The starting design is a 70-residue minibinder of three helices, set against a bacterial glycosyltransferase family 1 protein.

Target sequence: MRVAIDGKRYYLNSSGLGRYSRSLIDQLISLGDEEDLDLILYRPKGEVKFEPKSQPHLTEVKADYLFPGHIGNAIWRFTKLPSLINNSGYDLFHGPSHVLPGKLKCPAVVTMLDLIFMRYPQYFKAWDRNYYRTSFKKSAQLADHIISISEATKADLINLFGIKEEKISVIYPGFDGVFSMLPKQKLDKIKKKYKIPKDYLLYVGNIEPRKNILKLAQAYNSLWECSAIDQDVQLLIVGQKGWYYKEILDGIDALPSREQIKLVGPVYGEDLAGFYQLAKVMAYPSMFEGFGYPVLEAMRLGTPVLTSNISSMPEAGGNAAHYVNPESLDEIRSGLCELLNDETYREKLVEKGTRHAESFNTMRMTRETLEVYRKLT

Starting binder sequence: MKELLKEIYESMRENGMLESDDPYWIALLIFLEAFHADPQDPMELARANKENKEEFEKYYEIIKEIIKER

Co-folded model of the target and the binder:
């Protein structure tokens, strides 16, 4: 079976789009001989951040155009790529990040990670909702089948784009590798490097309004002010500054507990695993997510989770998280109070969460994706 | 530039990527692809727009001209 895949995000992106593409494509490459796969990976022109491991059944096709500058990327994407695919006799094409290059002669699969712009258009002030609706909706309509990374995203495809349910498969993304329990020696080095406190409440993610960080900080402050929790327990915010971050930081600076709220900045790899593993509680009261990777990452590393009862967070957390309405300060406050003060409750969630997180893996994601490919070919 | 944008526009039409001949929307699609901007990554989108506003406006004006000439 000859499968062509759009490699743009694989090669260029460190974010969740790139992580999904690399997780899937690297596993497909490793299965190529066993599954009788000839993989064609379309590579952008120029320097890339990531490269696949070379294999006999993997062919990389580099973008080839003579025009210097950025316009060449658009020529490749909108003219050369669809022509090349249609003249190459592939059994299937997969766009792993929301878009297809147009109408194709071979069967086409597209993966949809989220439709956040349709639910929270106010966070996309510079761009017309019509752009997102047209680009992603058109690709969803042109695809022969759609992979959705959550039931929440599937519901959005049905309700917002009118896509028929039978056209959509929910395939949960895998998350393997880096998020394994660290030995004490590595944890001690991480503690020293970042001066990590003994007891802390953790948030992981970009600093932006959708993540609901200000309300989390307000709930923490309420508990701290009245000594409903140990006042030595800090709130650590790990992540980079996102959209409208200044209003969030100004709101935190106005809190009486501001000295106990630490903005750590971005943290990666084993250092991030250390932050999860050492945390007393991880709080992720996001308003909306495509999947909510931090929920499972914390669970894998033995840390109890407070998260939202909406969007994809219940799918990520299963029966192993403390759920709150993210719009309710009182629910977030009460959940934090219970989790921070009740070791038996924390231990119960950790036991459930460790087991729950084991069912999310890259091999399962990849084999379910291959079932979609074989149904269309 | 105009010849390149015309080629892109005609291919987008033939491949079913356009719902309308709105030149603003067409220019935006071309611009975002030219700069590898992910429309679902708000930080990439904001950076691309901030750093390359003049090039977007050039695409927009040329696409308007191409559509008028059809």
């Amino acid at each position: 079976m000859r499968v062509a895949i759009d490699g743009k995000r694989y090669y260029l992106n460190s974010s969740g789009l790139g992580r999904y593409s690399r997780s899937l494509i690297d596993q497909l490459i490793s299965l190529g001989d066993e599954e009788d796969l000839d993989l064609i990976l379309y590579r952008p022109k120029g320097e890339v951040k990531f490269e696949p491991k070379s294999q006999p059944h993997l062919t990389e096709v580099k973008a080839d155009y003579l025009f210097p500058g950025h316009i060449g990327n658009a020529i490749w994407r909108f003219t050369k790529l669809p022509s090349l695919i249609n003249n190459s006799g592939y059994d299937l094409f997969h766009g792993p990040s929301h878009v297809l290059p147009g109408k194709l002669k071979c069967p086409a699969v597209v993966t949809m990670l989220d439709l956040i712009f349709m639910r929270y258009p106010q966070y996309f002030k510079a761009w017309d909702r019509n752009y997102y609706r047209t680009s992603f909706k058109k690709s969803a309509q042109l695809a022969d089948h759609i992979i959705s990374i959550s039931e929440a995203t599937k519901a959005d495809l049905i309700n917002l784009f009118g896509i028929k349910e039978e056209k959509i498969s929910v395939i949960y993304p895998g998350f393997d590798g880096v998020f394994s329990m660290l030995p004490k020696q590595k944890l001690d080095k991480i503690k020293k490097k970042y001066k990590i406190p003994k007891d802390y409440l953790l948030y992981v993610g970009n600093i932006e309004p959708r993540k609901n960080i200000l309300k989390l900080a307000q709930a923490y402050n309420s508990l701290w002010e009245c000594s409903a929790i140990d006042q030595d327990v800090q709130l650590l915010i790990v992540g980079q500054k996102g959209w409208y971050y200044k209003e969030i930081l100004d709101g935190i600076d106005a809190l009486p507990s501001r000295e106990q709220i630490k903005l750590v900045g971005p943290v990666y790899g084993e250092d991030l695993a250390g932050f999860y593993q050492l945390a007393k509680v991880m709080a992720y009261p996001s308003m909306f997510e495509g999947f909510g990777y931090p929920v499972l990452e914390a669970m894998r590393l033995g840390t109890p989770v407070l998260t939202s009862n909406i969007s994809s967070m219940p799918e990520a957390g299963g029966n192993a998280a403390h759920y709150v309405n993210p719009e309710s300060l009182d629910e977030i406050r009460s959940g934090l109070c219970e989790l921070l003060n009740d070791e038996t409750y924390r231990e119960k969630l950790v036991e459930k969460g460790t087991r729950h997180a084991e069912s999310f893996n890259t091999m399962r994601m990849t084999r379910e994706t291959l079932e979609v490919y074989r149904k269309l070919t | 530039m105009k010849e390149l944008l015309k080629e892109i526009y005609e291919s987008m039409r033939e491949n079913g990527m356009l719902e309308s001949d709105d030149p603003y929307w067409i220019a935006l699609l071309i611009f975002l692809e030219a700069f590898h901007a992910d429309p679902q990554d708000p930080m990439e989108l904001a950076r691309a727009n901030k750093e390359n506003k003049e090039e977007f406006e050039k695409y927009y004006e040329i696409i308007k001209e191409i559509i008028k000439e059809r």

The binder's first helix lies along a hydrophobic target patch that includes Ile71, Ile75 and Phe78. Its second helix runs from target Trp127 and Tyr131 toward Lys8 and Arg77, the following loop hydrogen bonds to target Arg9 and Asn73, and its third helix reaches target Trp243. All structures and binding effects described here are computed, not measured.

What happens with N49L, which replaces an amide in the binder's third helix with a hydrophobic side chain?

Computed binding goes up, and the mutation is kept. Asn49 rested against target Trp127, whereas Leu49 has no lasting target contact. Binder Tyr24 and Trp25 now meet Trp127 instead, while binder His36 loses its hydrogen bond to target Lys8. The benefit may therefore be indirect, arising from how the second helix settles.

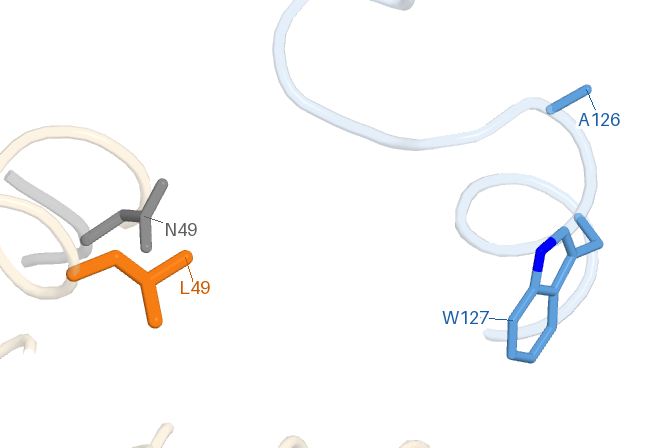
N49L beside target Ala126 and Trp127, with the old side chain gray, the new one orange and target residues blue. Throughout, dashed lines are the polar contacts of just the one model drawn; a bond that most other predictions lack is treated as absent in the text.

How does E33D, which shortens an acidic side chain in the second helix, fare?

This candidate scores below the best design so far, so Glu33 stays. Asp33 retains the salt bridges to target Lys8 and Arg77 but loses contact with Ala74, and binder His36 regains its bond to Lys8. Charge alone seems insufficient: glutamate's extra methylene probably lets it pair with both bases while fitting snugly against the target helix.

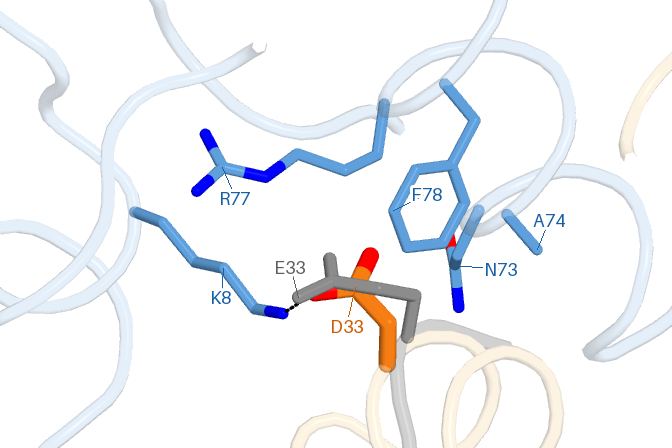
E33D among target Lys8, Asn73, Ala74, Arg77 and Phe78.

What about lengthening an acid with D22E, in the loop before the second helix?

Predicted binding is about the same, and Asp22 stays. Neither side chain holds a steady target contact here, so the added reach has no evident use. Binder Glu19 loses contact with target Lys138 at no apparent cost.

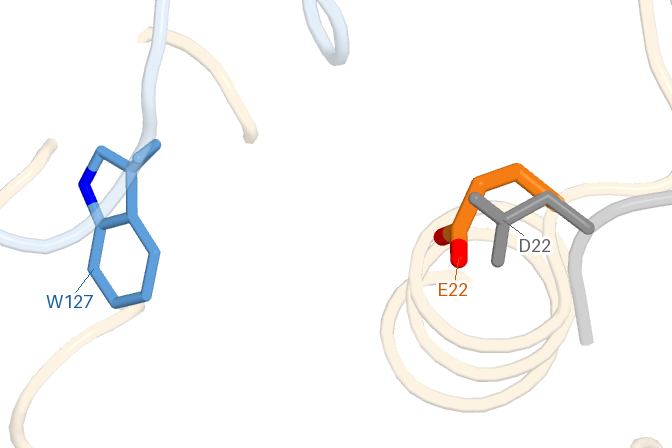
D22E with target Trp127.

Does side-chain length matter for E7D, in the first helix?

The candidate scores level with the best design so far and is set aside. Both acids only graze target Thr79, which may explain why shortening is tolerated here more readily than at binder position 33.

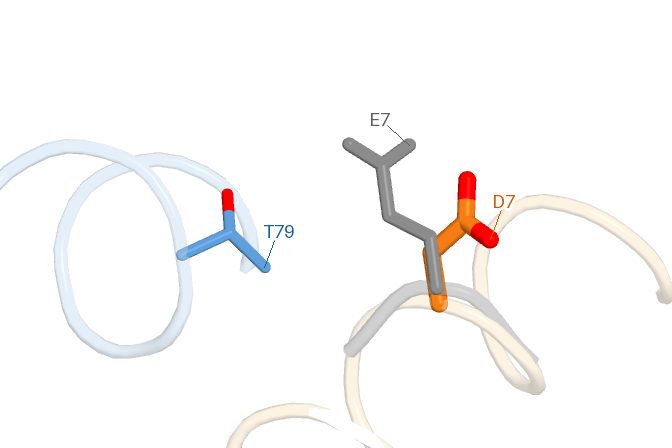
E7D next to target Thr79.

What follows when W25A trims a second-helix tryptophan to a methyl group?

The mutation is predicted to boost binding and is carried forward. Trp25 lay against target Trp127, Asn130 and Tyr131, while Ala25 just brushes Thr134. Elsewhere, binder Pro39 gains contact with target Leu17. The lost contacts do not explain the gain, though the bulky ring may have kept the binder from seating comfortably.

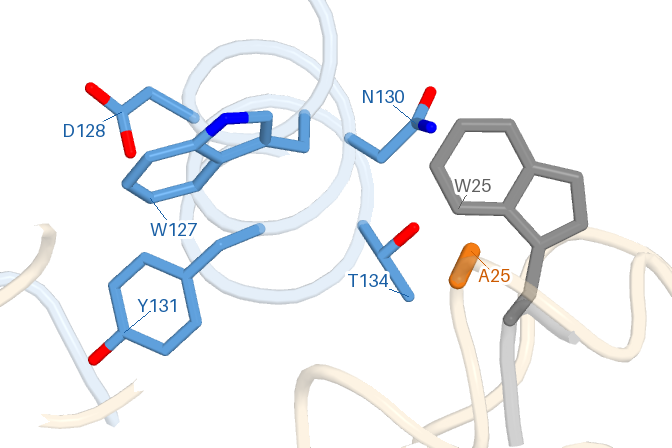
W25A with target Trp127, Asn130, Tyr131 and Thr134.

How does the design respond to F35Y, which adds a hydroxyl at the end of the second helix?

Computed binding holds steady, and Phe35 is retained. Either ring leans on target His70, and the hydroxyl finds no hydrogen-bond partner on the target. A new contact between binder Met43 and target Trp243 makes no evident difference.

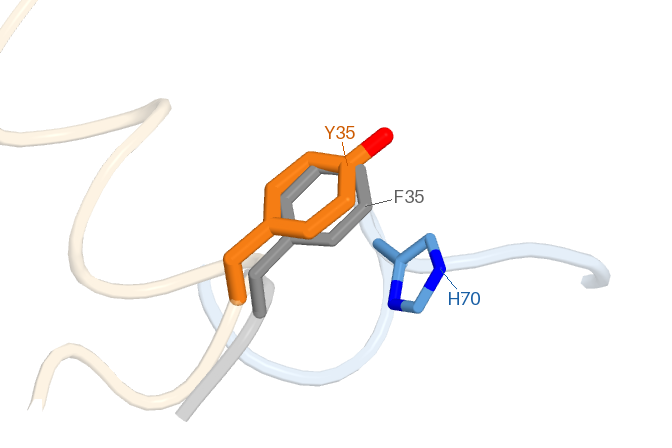
F35Y beside target His70.

What does reversing a charge with R47E do in the third helix?

It is computed to be neutral and is not kept. Neither residue engages the target, so the charge probably has little to act on. Binder Gln40 gains a hydrogen bond to target His98, while binder Pro39 parts from target Leu17.

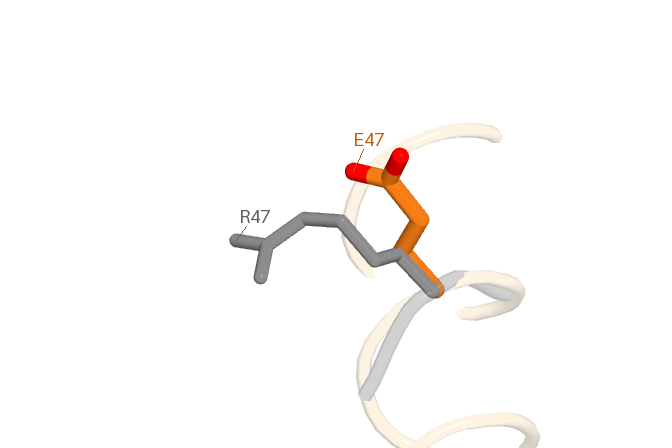
R47E, with no target residue close enough to draw.

How does M43Y, an aromatic ring near the start of the third helix, compare?

It scores about even with the best design so far, so Met43 stays. Methionine touched target Gly242; tyrosine touches Gly242 and Trp243 and hydrogen bonds to the backbone of both and of Tyr244. However, binder Leu29 and Leu45 lose contact with target Thr134 and Trp127, respectively, which may offset those gains.

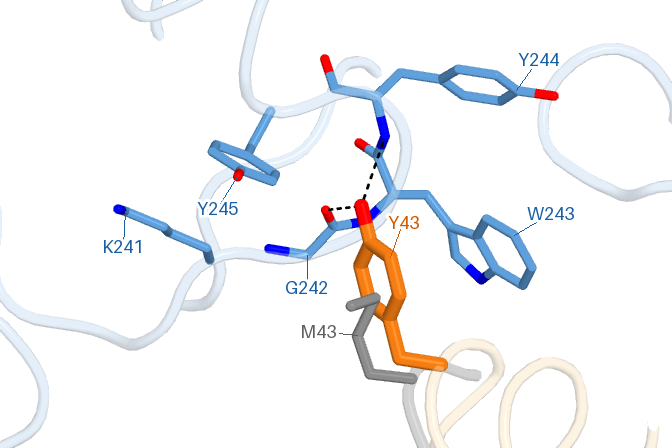
M43Y along the target stretch from Lys241 to Tyr245.

What is the effect of L29R, which puts a positive charge on the second helix?

Predicted binding hardly changes, and Leu29 remains. Leucine contacted target Tyr131 and Thr134. Arginine lies against Phe78, Tyr131 and Ser135 and hydrogen bonds to the Thr134 backbone. Elsewhere the binder gains hydrogen bonds to target Asn130 and His98 but lets go of Leu17. Arginine's long stem may substitute for leucine, with the cost of partly burying a charge cancelling any gain.

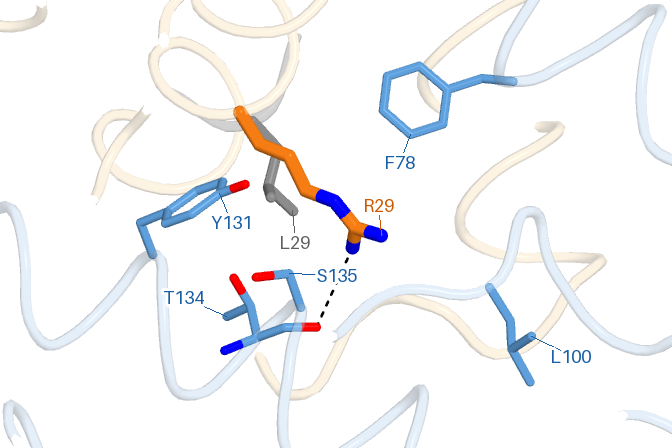
L29R among target Phe78, Tyr131, Thr134 and Ser135.

Where does Q40Y, in the loop after the second helix, leave the design?

Computed binding is essentially unchanged, and the mutation is dropped. Gln40 touched target Leu17 and hydrogen bonded to its backbone. Tyr40 instead bonds to Asp114 and spreads across Leu17, His98 and Phe136. Filling more of this site apparently brings no net advantage.

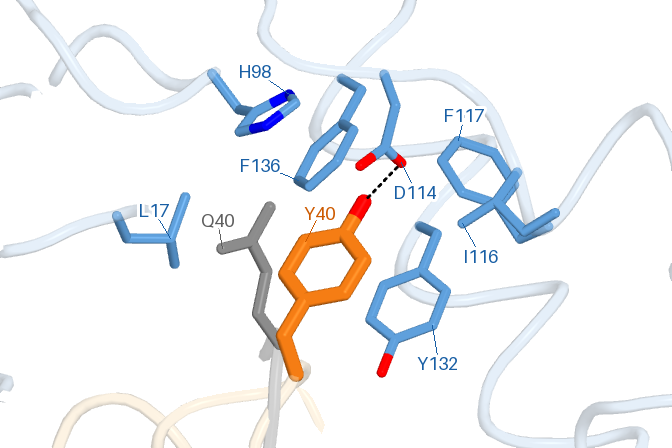
Q40Y with target Leu17, His98, Asp114 and Phe136.

What happens when N15Q in the first helix is combined with A34G in the second?

The pair scores on a par with the best design so far, and neither is kept. Gln15 preserves the backbone hydrogen bond with target Lys103, adds a side-chain bond to that backbone and reaches Pro82. Gly34 keeps its backbone bond to target Asn73 but loses contact with His70. Other contacts shift too, and the two mutations could be individually neutral or could cancel.

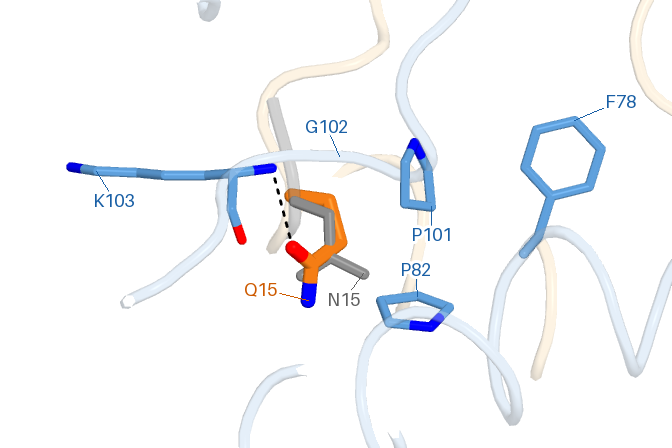
N15Q near target Pro82, Gly102 and Lys103.

How does Q40T, a short branched residue in place of the loop glutamine, perform?

This candidate is expected to be a stronger binder and becomes the best design so far. Thr40 gives up target Leu17 and touches Phe136. Binder His36 gains a backbone hydrogen bond to target Arg9, and binder Pro42 meets target Phe124, although links to target Asn13 and Thr134 are lost. Tyrosine also reached Phe136 without benefit, so the likelier explanation is that a compact residue lets the loop settle differently.

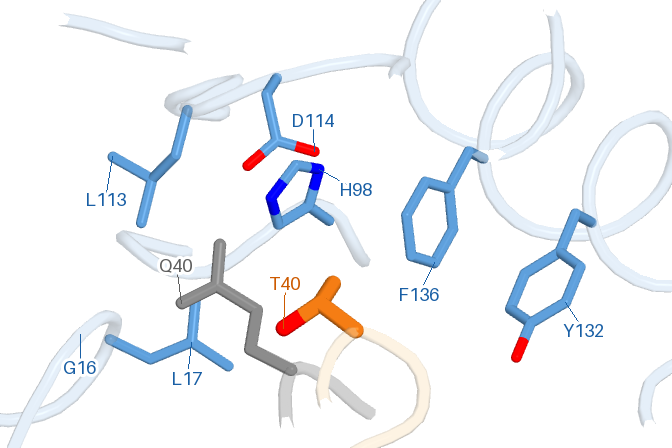
Q40T with target Leu17, His98, Asp114 and Phe136.

With Thr40 in the binder, what does F35Y do?

Again, predicted binding stays put, and Phe35 is retained. Both rings contact target His70 as before, suggesting that the hydroxyl adds nothing in either setting.

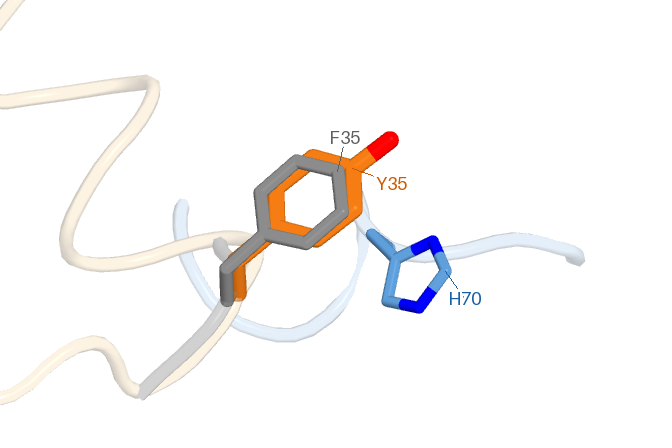
F35Y and target His70.

What comes of pairing M12V in the first helix with L45V in the third?

Together they are computed to be favorable, and both are kept. Val12 maintains methionine's contact with target Phe78, while position 45 trades a glancing contact with target Tyr132 for one with Ala126. Binder Glu7 now meets target Thr79, binder Glu19 meets target Arg133, and binder Asp22 hydrogen bonds to target Asn130. Smaller side chains may allow closer seating, but neither mutation can be credited alone.

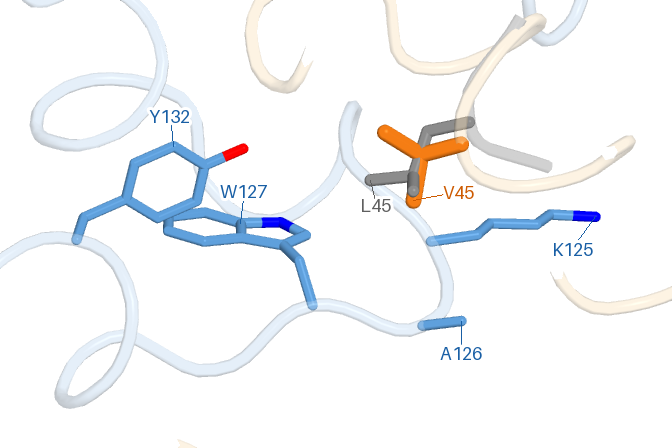
L45V near target Ala126, Trp127 and Tyr132.

What results from L18R, in the loop after the first helix?

The mutation is predicted to diminish binding, so Leu18 stays. Both side chains only skim target Thr134 and Lys138, and the contacts do not explain the drop. A positive charge near Lys138 is one possible cause.

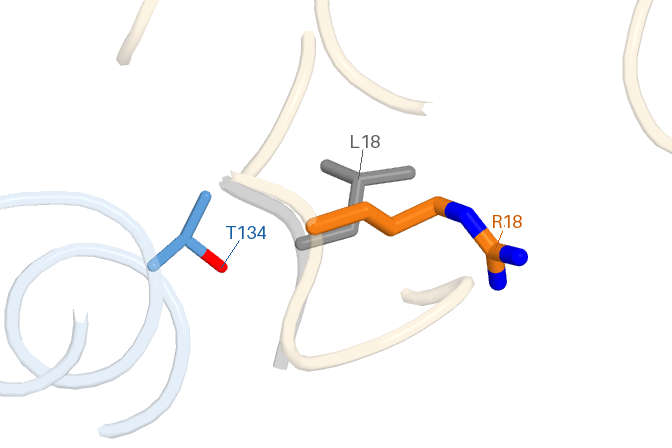
L18R beside target Thr134.

The best design overall carries M12V, W25A, Q40T, L45V and N49L. It scores far above the start, and its interface is predicted with confidence.

Final binder sequence: MKELLKEIYESVRENGMLESDDPYAIALLIFLEAFHADPTDPMEVARALKENKEEFEKYYEIIKEIIKER

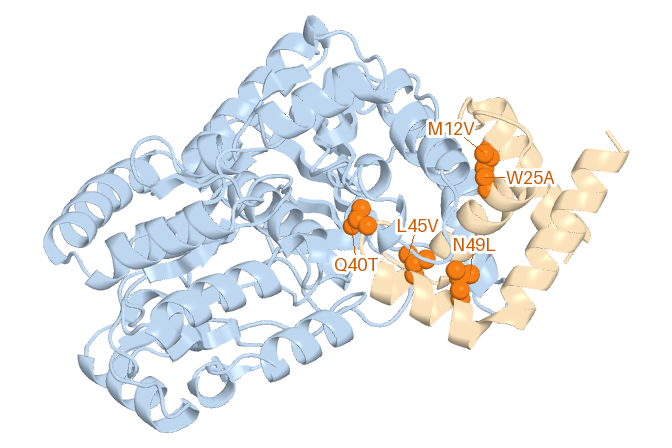
The final complex, with the target pale blue, the binder pale orange and side chains that differ from the start as orange spheres.

Against this target, the predictions favor a binder with two hydrophobic faces. Binder Leu4, Ile8 and Val12 cover the target patch around Ile75 and Phe78, while binder Ala25, Leu28, Leu29 and Leu32 gather around target Tyr131. Binder position 33 is better as glutamate than aspartate, pairing with target Lys8. Binder residues 34, 36 and 37 supply hydrogen bonds to target Asn73 and Arg9, largely through the backbone, and either phenylalanine or tyrosine at 35 suits target His70. Binder Pro42, Met43 and Ala46 provide a nonpolar surface for target Trp243.

The predictions also favor compact binder residues, namely alanine at 25, threonine at 40 and valines at 12 and 45 taken together, along with leucine at 49. They argue against tryptophan at 25, a shortened acid at 33 and arginine at 18. Larger side chains at 29, 40 and 43 add contacts without improving computed binding.